# Paired mutations in a nanobody against a Burkholderiaceae high-potential iron-sulfur protein

Target, high-potential iron-sulfur protein: MNNSRRQFVVSSLCVAASTMLVRPAHAADDPMLSETDAQARSLGYVSDAAKVDKAKYSAYTQGQSCGTCSLFQPDPDAKAGHCLIFSGKRVAAAGWCSSYSNM

Starting nanobody, numbered sequentially: EVQLVESGGGLVQPGGSLRLSCAASGFTDDNYLESWVRQAPGKGLEWVATISQDGSTIDYVDSVKGRFTISRDNAKKSLYLQMNSLRAEDTAVYYCAKIHLWIEGGISRGQGTLVTVSS

Here is the predicted structure of the unmutated complex.
Amino acid sequence: MNNSRRQFVVSSLCVAASTMLVRPAHAADDPMLSETDAQARSLGYVSDAAKVDKAKYSAYTQGQSCGTCSLFQPDPDAKAGHCLIFSGKRVAAAGWCSSYSNM
Amino acid sequence: EVQLVESGGGLVQPGGSLRLSCAASGFTDDNYLESWVRQAPGKGLEWVATISQDGSTIDYVDSVKGRFTISRDNAKKSLYLQMNSLRAEDTAVYYCAKIHLWIEGGISRGQGTLVTVSS
Repeated sequence: MNNSRRQFVVSSLCVAASTMLVRPAHAADDPMLSETDAQARSLGYVSDAAKVDKAKYSAYTQGQSCGTCSLFQPDPDAKAGHCLIFSGKRVAAAGWCSSYSNM
Repeated sequence: EVQLVESGGGLVQPGGSLRLSCAASGFTDDNYLESWVRQAPGKGLEWVATISQDGSTIDYVDSVKGRFTISRDNAKKSLYLQMNSLRAEDTAVYYCAKIHLWIEGGISRGQGTLVTVSS
């Protein structure tokens, strides 16, 4: 609704330093998935596809990354985003995991 | 062994509605994310909607929010997508998918059902 009109632009901008850091939860505010996360390790997630263990993942081909994966929901700047598999976390668009899919 | 079968696609006018169904069988593990994905003609796959098996986590791509509703029926082992206010850009083959949250290569999908939105 629009209670913000009173706090609105005029005075809220000065206070916004702390409230801008506490934005409504959405894709850009979630933490980045760690490569040491248990789920990430189970699925072979790396934040940079250049680090893919090609001996283990012999089907990997250059060009596969989260940014080209059907499960990826990019942030506005497209450098990171959500993956449907990793709830509550963001993944690097340059990253990769063994569940990569272009279905 | 495992099987996913989509149904409910068809031809509909802009502004119309369809309800897609996906029947799952052979799955014995409940560590799956259930999802609808679509592929428009000549395009890549796009994730549309996702639901956890307990129904507590639901998410949609922004372009369908407020128009599409994902749901599931545990007793019937079925996943649904109610699609309202359909637009021409919603034309695609729609697949249901189950994606294992822990097992590598644990992605299953059906053969898809075609939705065409055209005057």

All structures and binding outcomes here come from computation, not experiment.

## p.Asn31Asp/p.Trp102Gly

In the starting nanobody, the initial template, CDR1 Asn31 makes no steady contact. CDR3 Trp102 rests against target helix residues Ala38, Gln39 and Ser42, with a backbone hydrogen bond to Ser42. The mutant should bind far less avidly than the template. It cannot be placed reliably, plausibly because glycine offers nothing to replace the indole's broad surface.

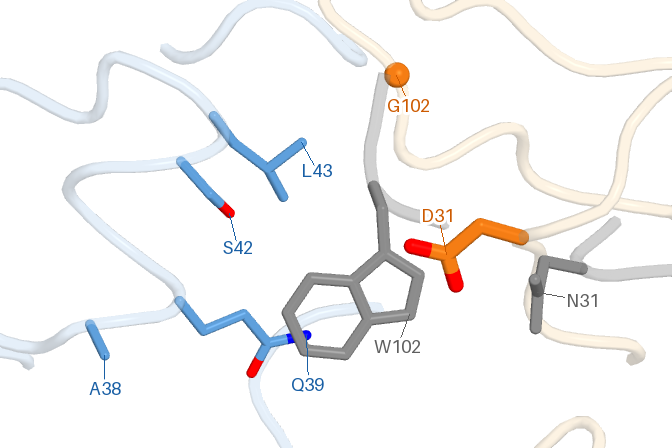
Mutations p.Asn31Asp/p.Trp102Gly with target Ala38, Gln39 and Ser42 (old side chains gray, new orange, target blue). These views use one predicted model apiece and draw its polar contacts as dashes; the text follows the consensus of the predictions, so the two can differ.

## p.Leu33Asp/p.Trp102Ile

CDR1 Leu33 contacts target Leu84, while binder Trp102 lies along the target helix. In short, binding is likely worse. No dependable pose emerges. Aspartate may put a charge against a nonpolar side chain, and isoleucine may cover less of the helix.

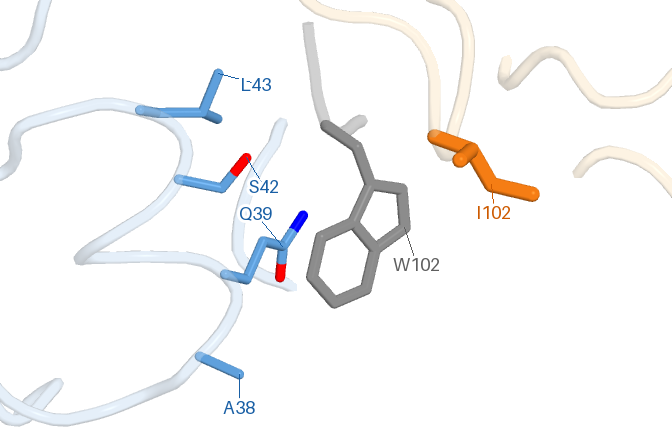
Mutation p.Trp102Ile overlaid on the template pose, with target Ala38, Gln39 and Ser42.

## p.Thr50Arg/p.Leu101Asp

CDR2 Thr50 grazes target Leu84. CDR3 Leu101 contacts target Ile85 and forms a backbone hydrogen bond to target Gln39. Introducing these mutations gives a steep predicted decline in binding. The pose is uncertain, but both place charges near hydrophobic target residues, where shedding water is probably costly.

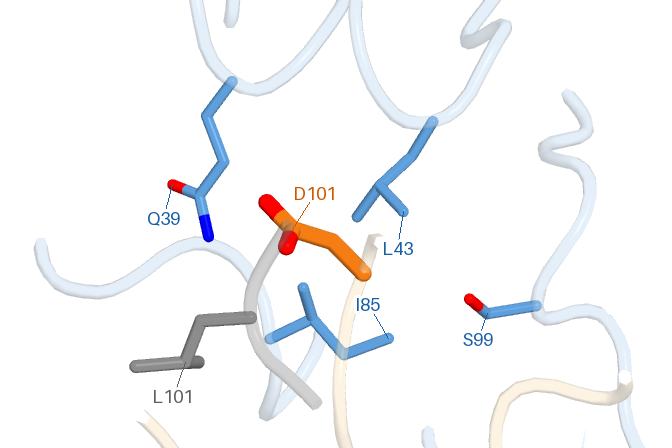
Mutation p.Leu101Asp overlaid on the template pose, with target Gln39 and Ile85.

## p.Ser52Met/p.Trp102Gly

CDR2 Ser52 has no lasting contact, whereas binder Trp102 covers target Ala38, Gln39 and Ser42. The variant is modelled as a severely compromised binder, without a reliable pose. Glycine at 102 fares equally badly with two different partners, which points to the missing tryptophan.

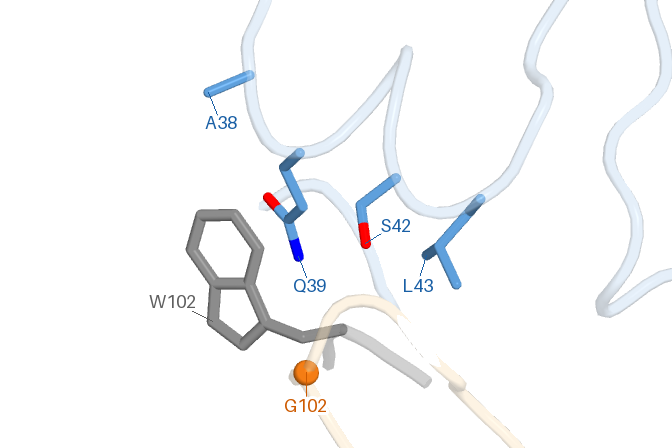
Mutation p.Trp102Gly overlaid on the template pose, with target Ala38, Gln39 and Ser42.

## p.Thr50Tyr/p.Trp102Gln

Binder Thr50 only brushes target Leu84, and binder Trp102 sits on the helix. The mutant should bind less avidly than the template. Tyr50 settles against target Leu84, but Gln102 merely skims target Ser42 and Leu43. The loss at the helix probably outweighs any benefit from the ring at 50.

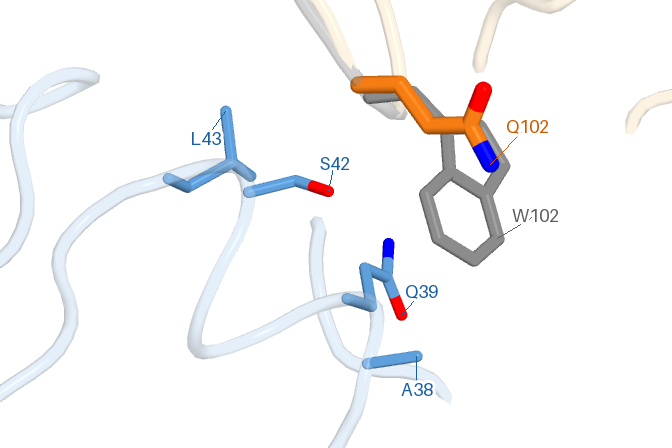
Mutation p.Trp102Gln with target Ala38, Gln39, Ser42 and Leu43.

## p.Ile58Glu/p.Asp59Arg

In CDR2, Ile58 makes no steady contact and Asp59 scarcely reaches target Gln73. In short, binding is likely better, and this variant becomes the template. Arg59 hydrogen-bonds to target Gln73 and lies against both that strand residue and target Leu84. Glu58 remains unengaged, so arginine's longer reach is the likelier explanation, although neither mutation is tested alone.

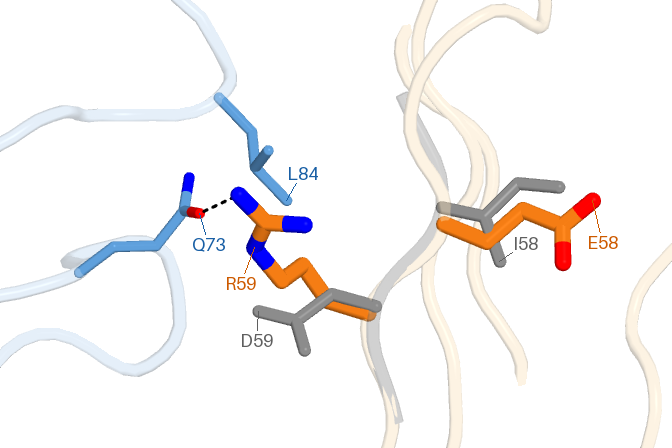
Mutations p.Ile58Glu/p.Asp59Arg in the variant's pose, with target Gln73 and Leu84.

## p.Thr50Ile/p.Leu101His

In this template, binder Thr50 contacts target Leu84, and binder Leu101 engages target Gln39 and Ile85. Introducing the pair gives a large predicted drop in binding. The nanobody shifts, and neither new residue keeps a steady contact. The polar imidazole may suit the surface at target Ile85 poorly, though Ile50 could also contribute.

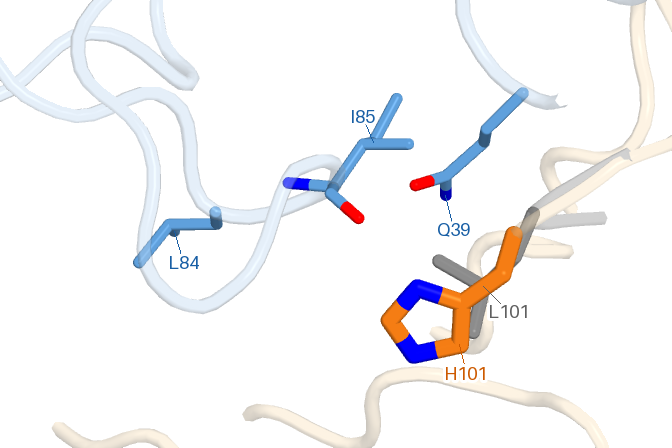
Mutation p.Leu101His with target Gln39, Leu84 and Ile85.

## p.His100Tyr/p.Leu101Met

CDR3 His100 has no stable contact, while its neighbor Leu101 spans target Gln39 and Ile85. The variant is predicted to be a much poorer binder. With no trustworthy pose, contacts cannot explain why. Methionine is still hydrophobic, so shape may matter at 101, or Tyr100 may disturb the loop.

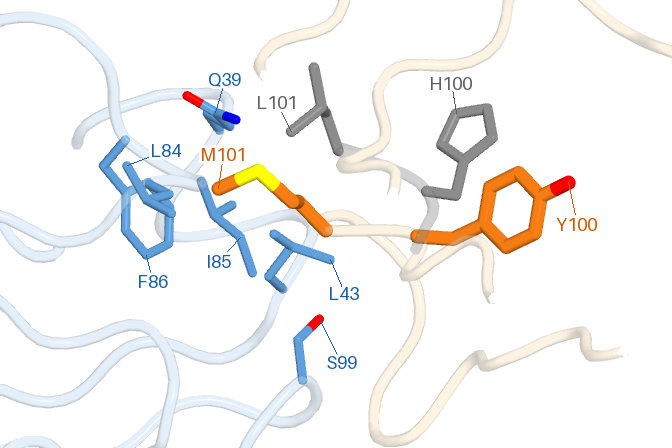
Mutations p.His100Tyr/p.Leu101Met overlaid on the template pose, with target Gln39, Leu84 and Ile85.

## p.Arg59Asn/p.His100Leu

Binder Arg59 hydrogen-bonds to target Gln73 and contacts target Leu84; binder His100 is unengaged. The mutant should bind far less avidly than the template. Its placement is unresolved. Asparagine is probably too short to reproduce arginine's contacts, although an indirect effect of replacing His100 is also possible.

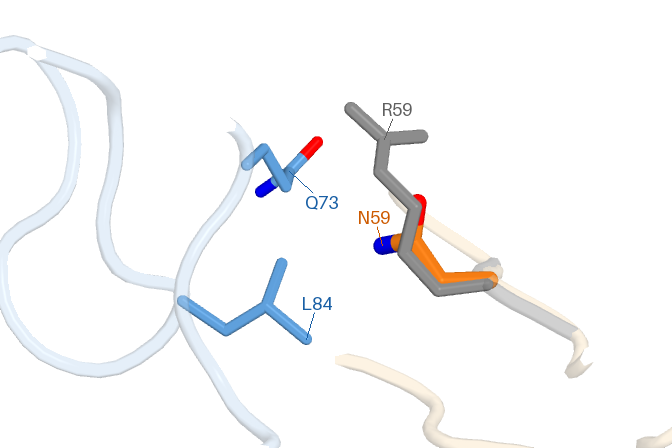
Mutation p.Arg59Asn overlaid on the template pose, with target Gln73 and Leu84.

## p.Ile99Leu/p.Glu104Asp

In CDR3, Ile99 contacts target Leu71 and Ile85. Binder Glu104 lies against target Leu43, Tyr57 and Ser98, hydrogen-bonding to the tyrosine. In brief, binding is likely much worse. The pose moves: Leu99 only grazes target Leu71, Asp104 holds no steady contact, and binder Trp102 loses its hydrogen bond to target Ser42. Both mutations preserve chemical character, suggesting that length or branching matters here.

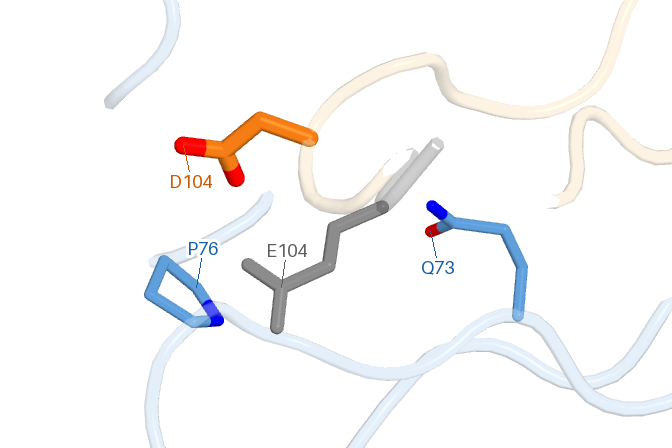
Mutation p.Glu104Asp in the variant's pose, with target Gln73 and Pro76.

## p.Thr50Phe/p.Ile107Ala

Binder Thr50 touches target Leu84, and CDR3 Ile107 has no steady contact in this template. Introducing the pair gives a predicted improvement in binding, and both mutations are carried forward. Phe50 reaches target Leu71 as well as Leu84, while Ala107 stays unengaged. Covering two leucines with a nonpolar ring plausibly explains the gain, though it is not isolated. The backbone hydrogen bond from binder Trp102 to target Ser42 disappears and so seems dispensable.

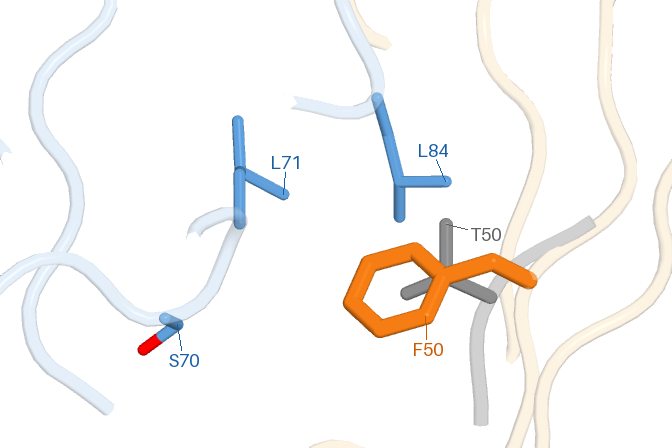
Mutation p.Thr50Phe with target Ser70, Leu71 and Leu84.

## p.Arg59Phe/p.Glu104Ile

Binder Arg59 now rests on target Gln73 and Leu84. Binder Glu104 contacts target Leu43 and hydrogen-bonds to target Tyr57 and Ser98. The variant is modelled as a compromised binder. Phe59 keeps the same neighbors, and Ile104 still touches target Leu43 and Ser98. Both hydrogen bonds vanish, however, which is the likeliest cost.

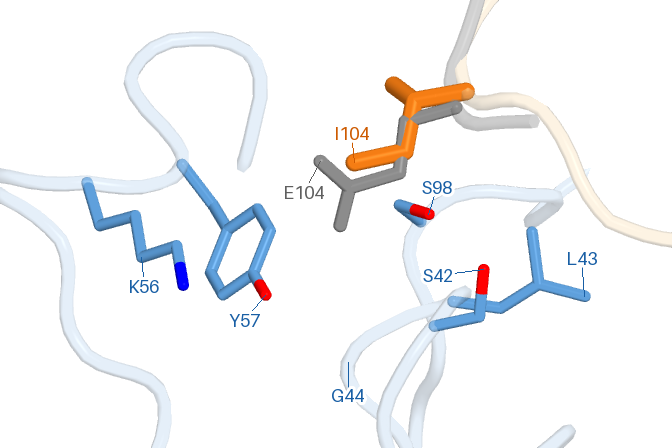
Mutation p.Glu104Ile with target Leu43, Tyr57 and Ser98.

## p.Arg59Lys/p.Leu101Ile

Binder Arg59 contacts target Gln73 and Leu84, and binder Leu101 engages target Gln39 and Ile85. The mutant should bind more avidly than the template, which it replaces. Lys59 retains only target Leu84, and Ile101 preserves leucine's contacts. Elsewhere, binder Asp54 gains a hydrogen bond to target Ser87, and binder Thr57 meets target Leu84. CDR2 may therefore sit more closely, an effect that cannot be assigned to either mutation.

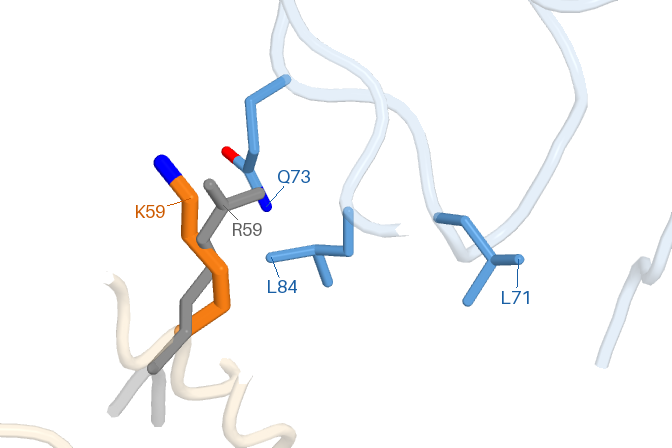
Mutation p.Arg59Lys with target Leu71, Gln73 and Leu84.

## p.Lys59Thr/p.Trp102His

Binder Lys59 lies against target Leu84, and binder Trp102 against target Ala38 and Gln39. In short, binding is likely far worse. Thr59 contacts target Gln73 instead. His102 keeps target Gln39 and forms a backbone hydrogen bond to Ser42, but misses Ala38. Hydrogen bonds from binder Asp54 to target Ser87 and binder Glu104 to target Ser98 also disappear, suggesting a wider loosening.

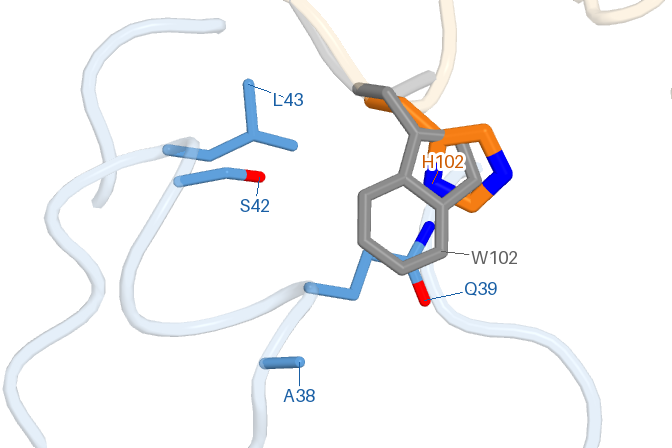
Mutation p.Trp102His with target Ala38, Gln39 and Ser42.

## p.Leu33Asn/p.Ile99Phe

Binder Leu33 now contacts target Leu71 and Leu84, while binder Ile99 has no steady partner. Introducing these mutations gives a sharp predicted decline in binding. No reliable pose results. Asparagine probably matches the two leucines poorly, and the bulkier phenylalanine may crowd CDR3.

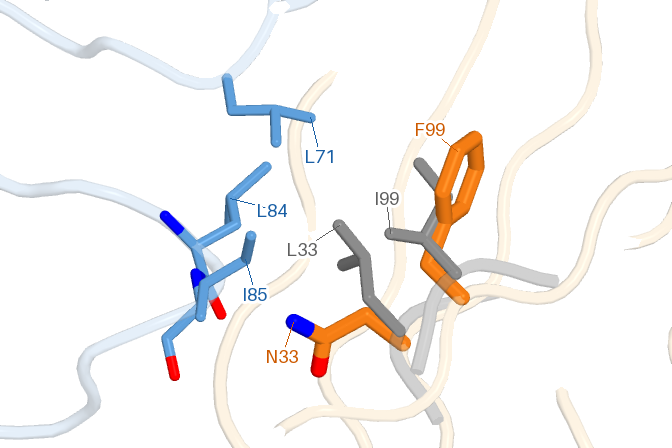
Mutations p.Leu33Asn/p.Ile99Phe overlaid on the template pose, with target Leu71, Leu84 and Ile85.

## p.Lys59Thr/p.Trp102Ile

Binder Lys59 again starts on target Leu84, and binder Trp102 on target Ala38 and Gln39. The variant is predicted to be a weaker binder. Thr59 touches target Gln73, and Ile102 keeps only target Gln39, so reduced packing is the probable cause. With the same Thr59 partner, isoleucine is less damaging than histidine, suggesting that a ring alone is insufficient at 102.

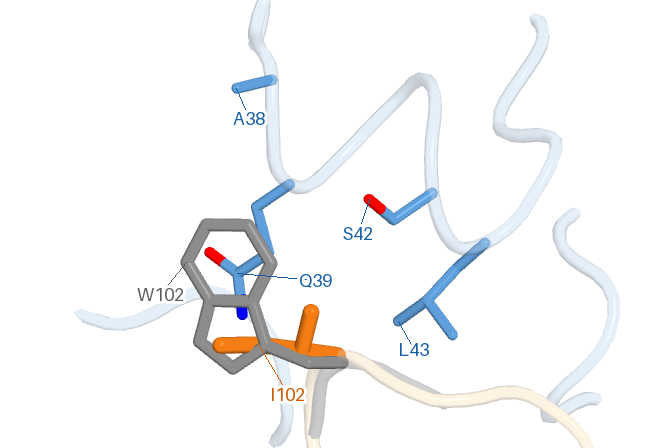
Mutation p.Trp102Ile with target Ala38, Gln39 and Ser42.

## The resulting design and the target's preferences

The best design carries p.Thr50Phe/p.Ile58Glu/p.Asp59Lys/p.Leu101Ile/p.Ile107Ala. It has a confidently modelled interface and is predicted to bind far better than the starting nanobody.

Final sequence: EVQLVESGGGLVQPGGSLRLSCAASGFTDDNYLESWVRQAPGKGLEWVAFISQDGSTEKYVDSVKGRFTISRDNAKKSLYLQMNSLRAEDTAVYYCAKIHIWIEGGASRGQGTLVTVSS

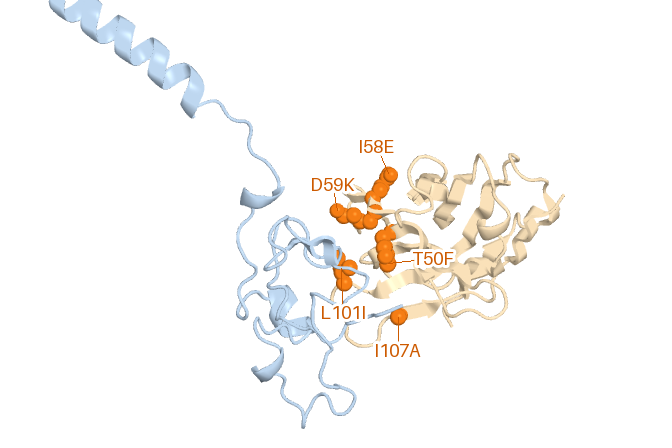
The final complex, with the target pale blue, the binder pale orange and side chains that differ from the start as orange spheres.

The predictions favor nonpolar cover for target loop residues Leu71 and Leu84, supplied by binder Leu33 and Phe50. At binder position 59 they favor a long, positively charged side chain that reaches target Leu84. Binder Thr57 adds to this patch, binder Asp54 hydrogen-bonds to target Ser87, and framework Val37 and Trp47 meet target Met103.

In CDR3, they favor isoleucine or leucine at 101 against target Ile85, tryptophan at 102 on the target helix, and glutamate at 104, long and polar enough to hydrogen-bond to target Tyr57 and Ser98.

Because every trial pairs two mutations, these preferences remain inferences. On that basis, the predictions argue against polar residues at binder positions 33 and 101, short side chains at 59, smaller replacements for Trp102, and a shorter or nonpolar residue at 104.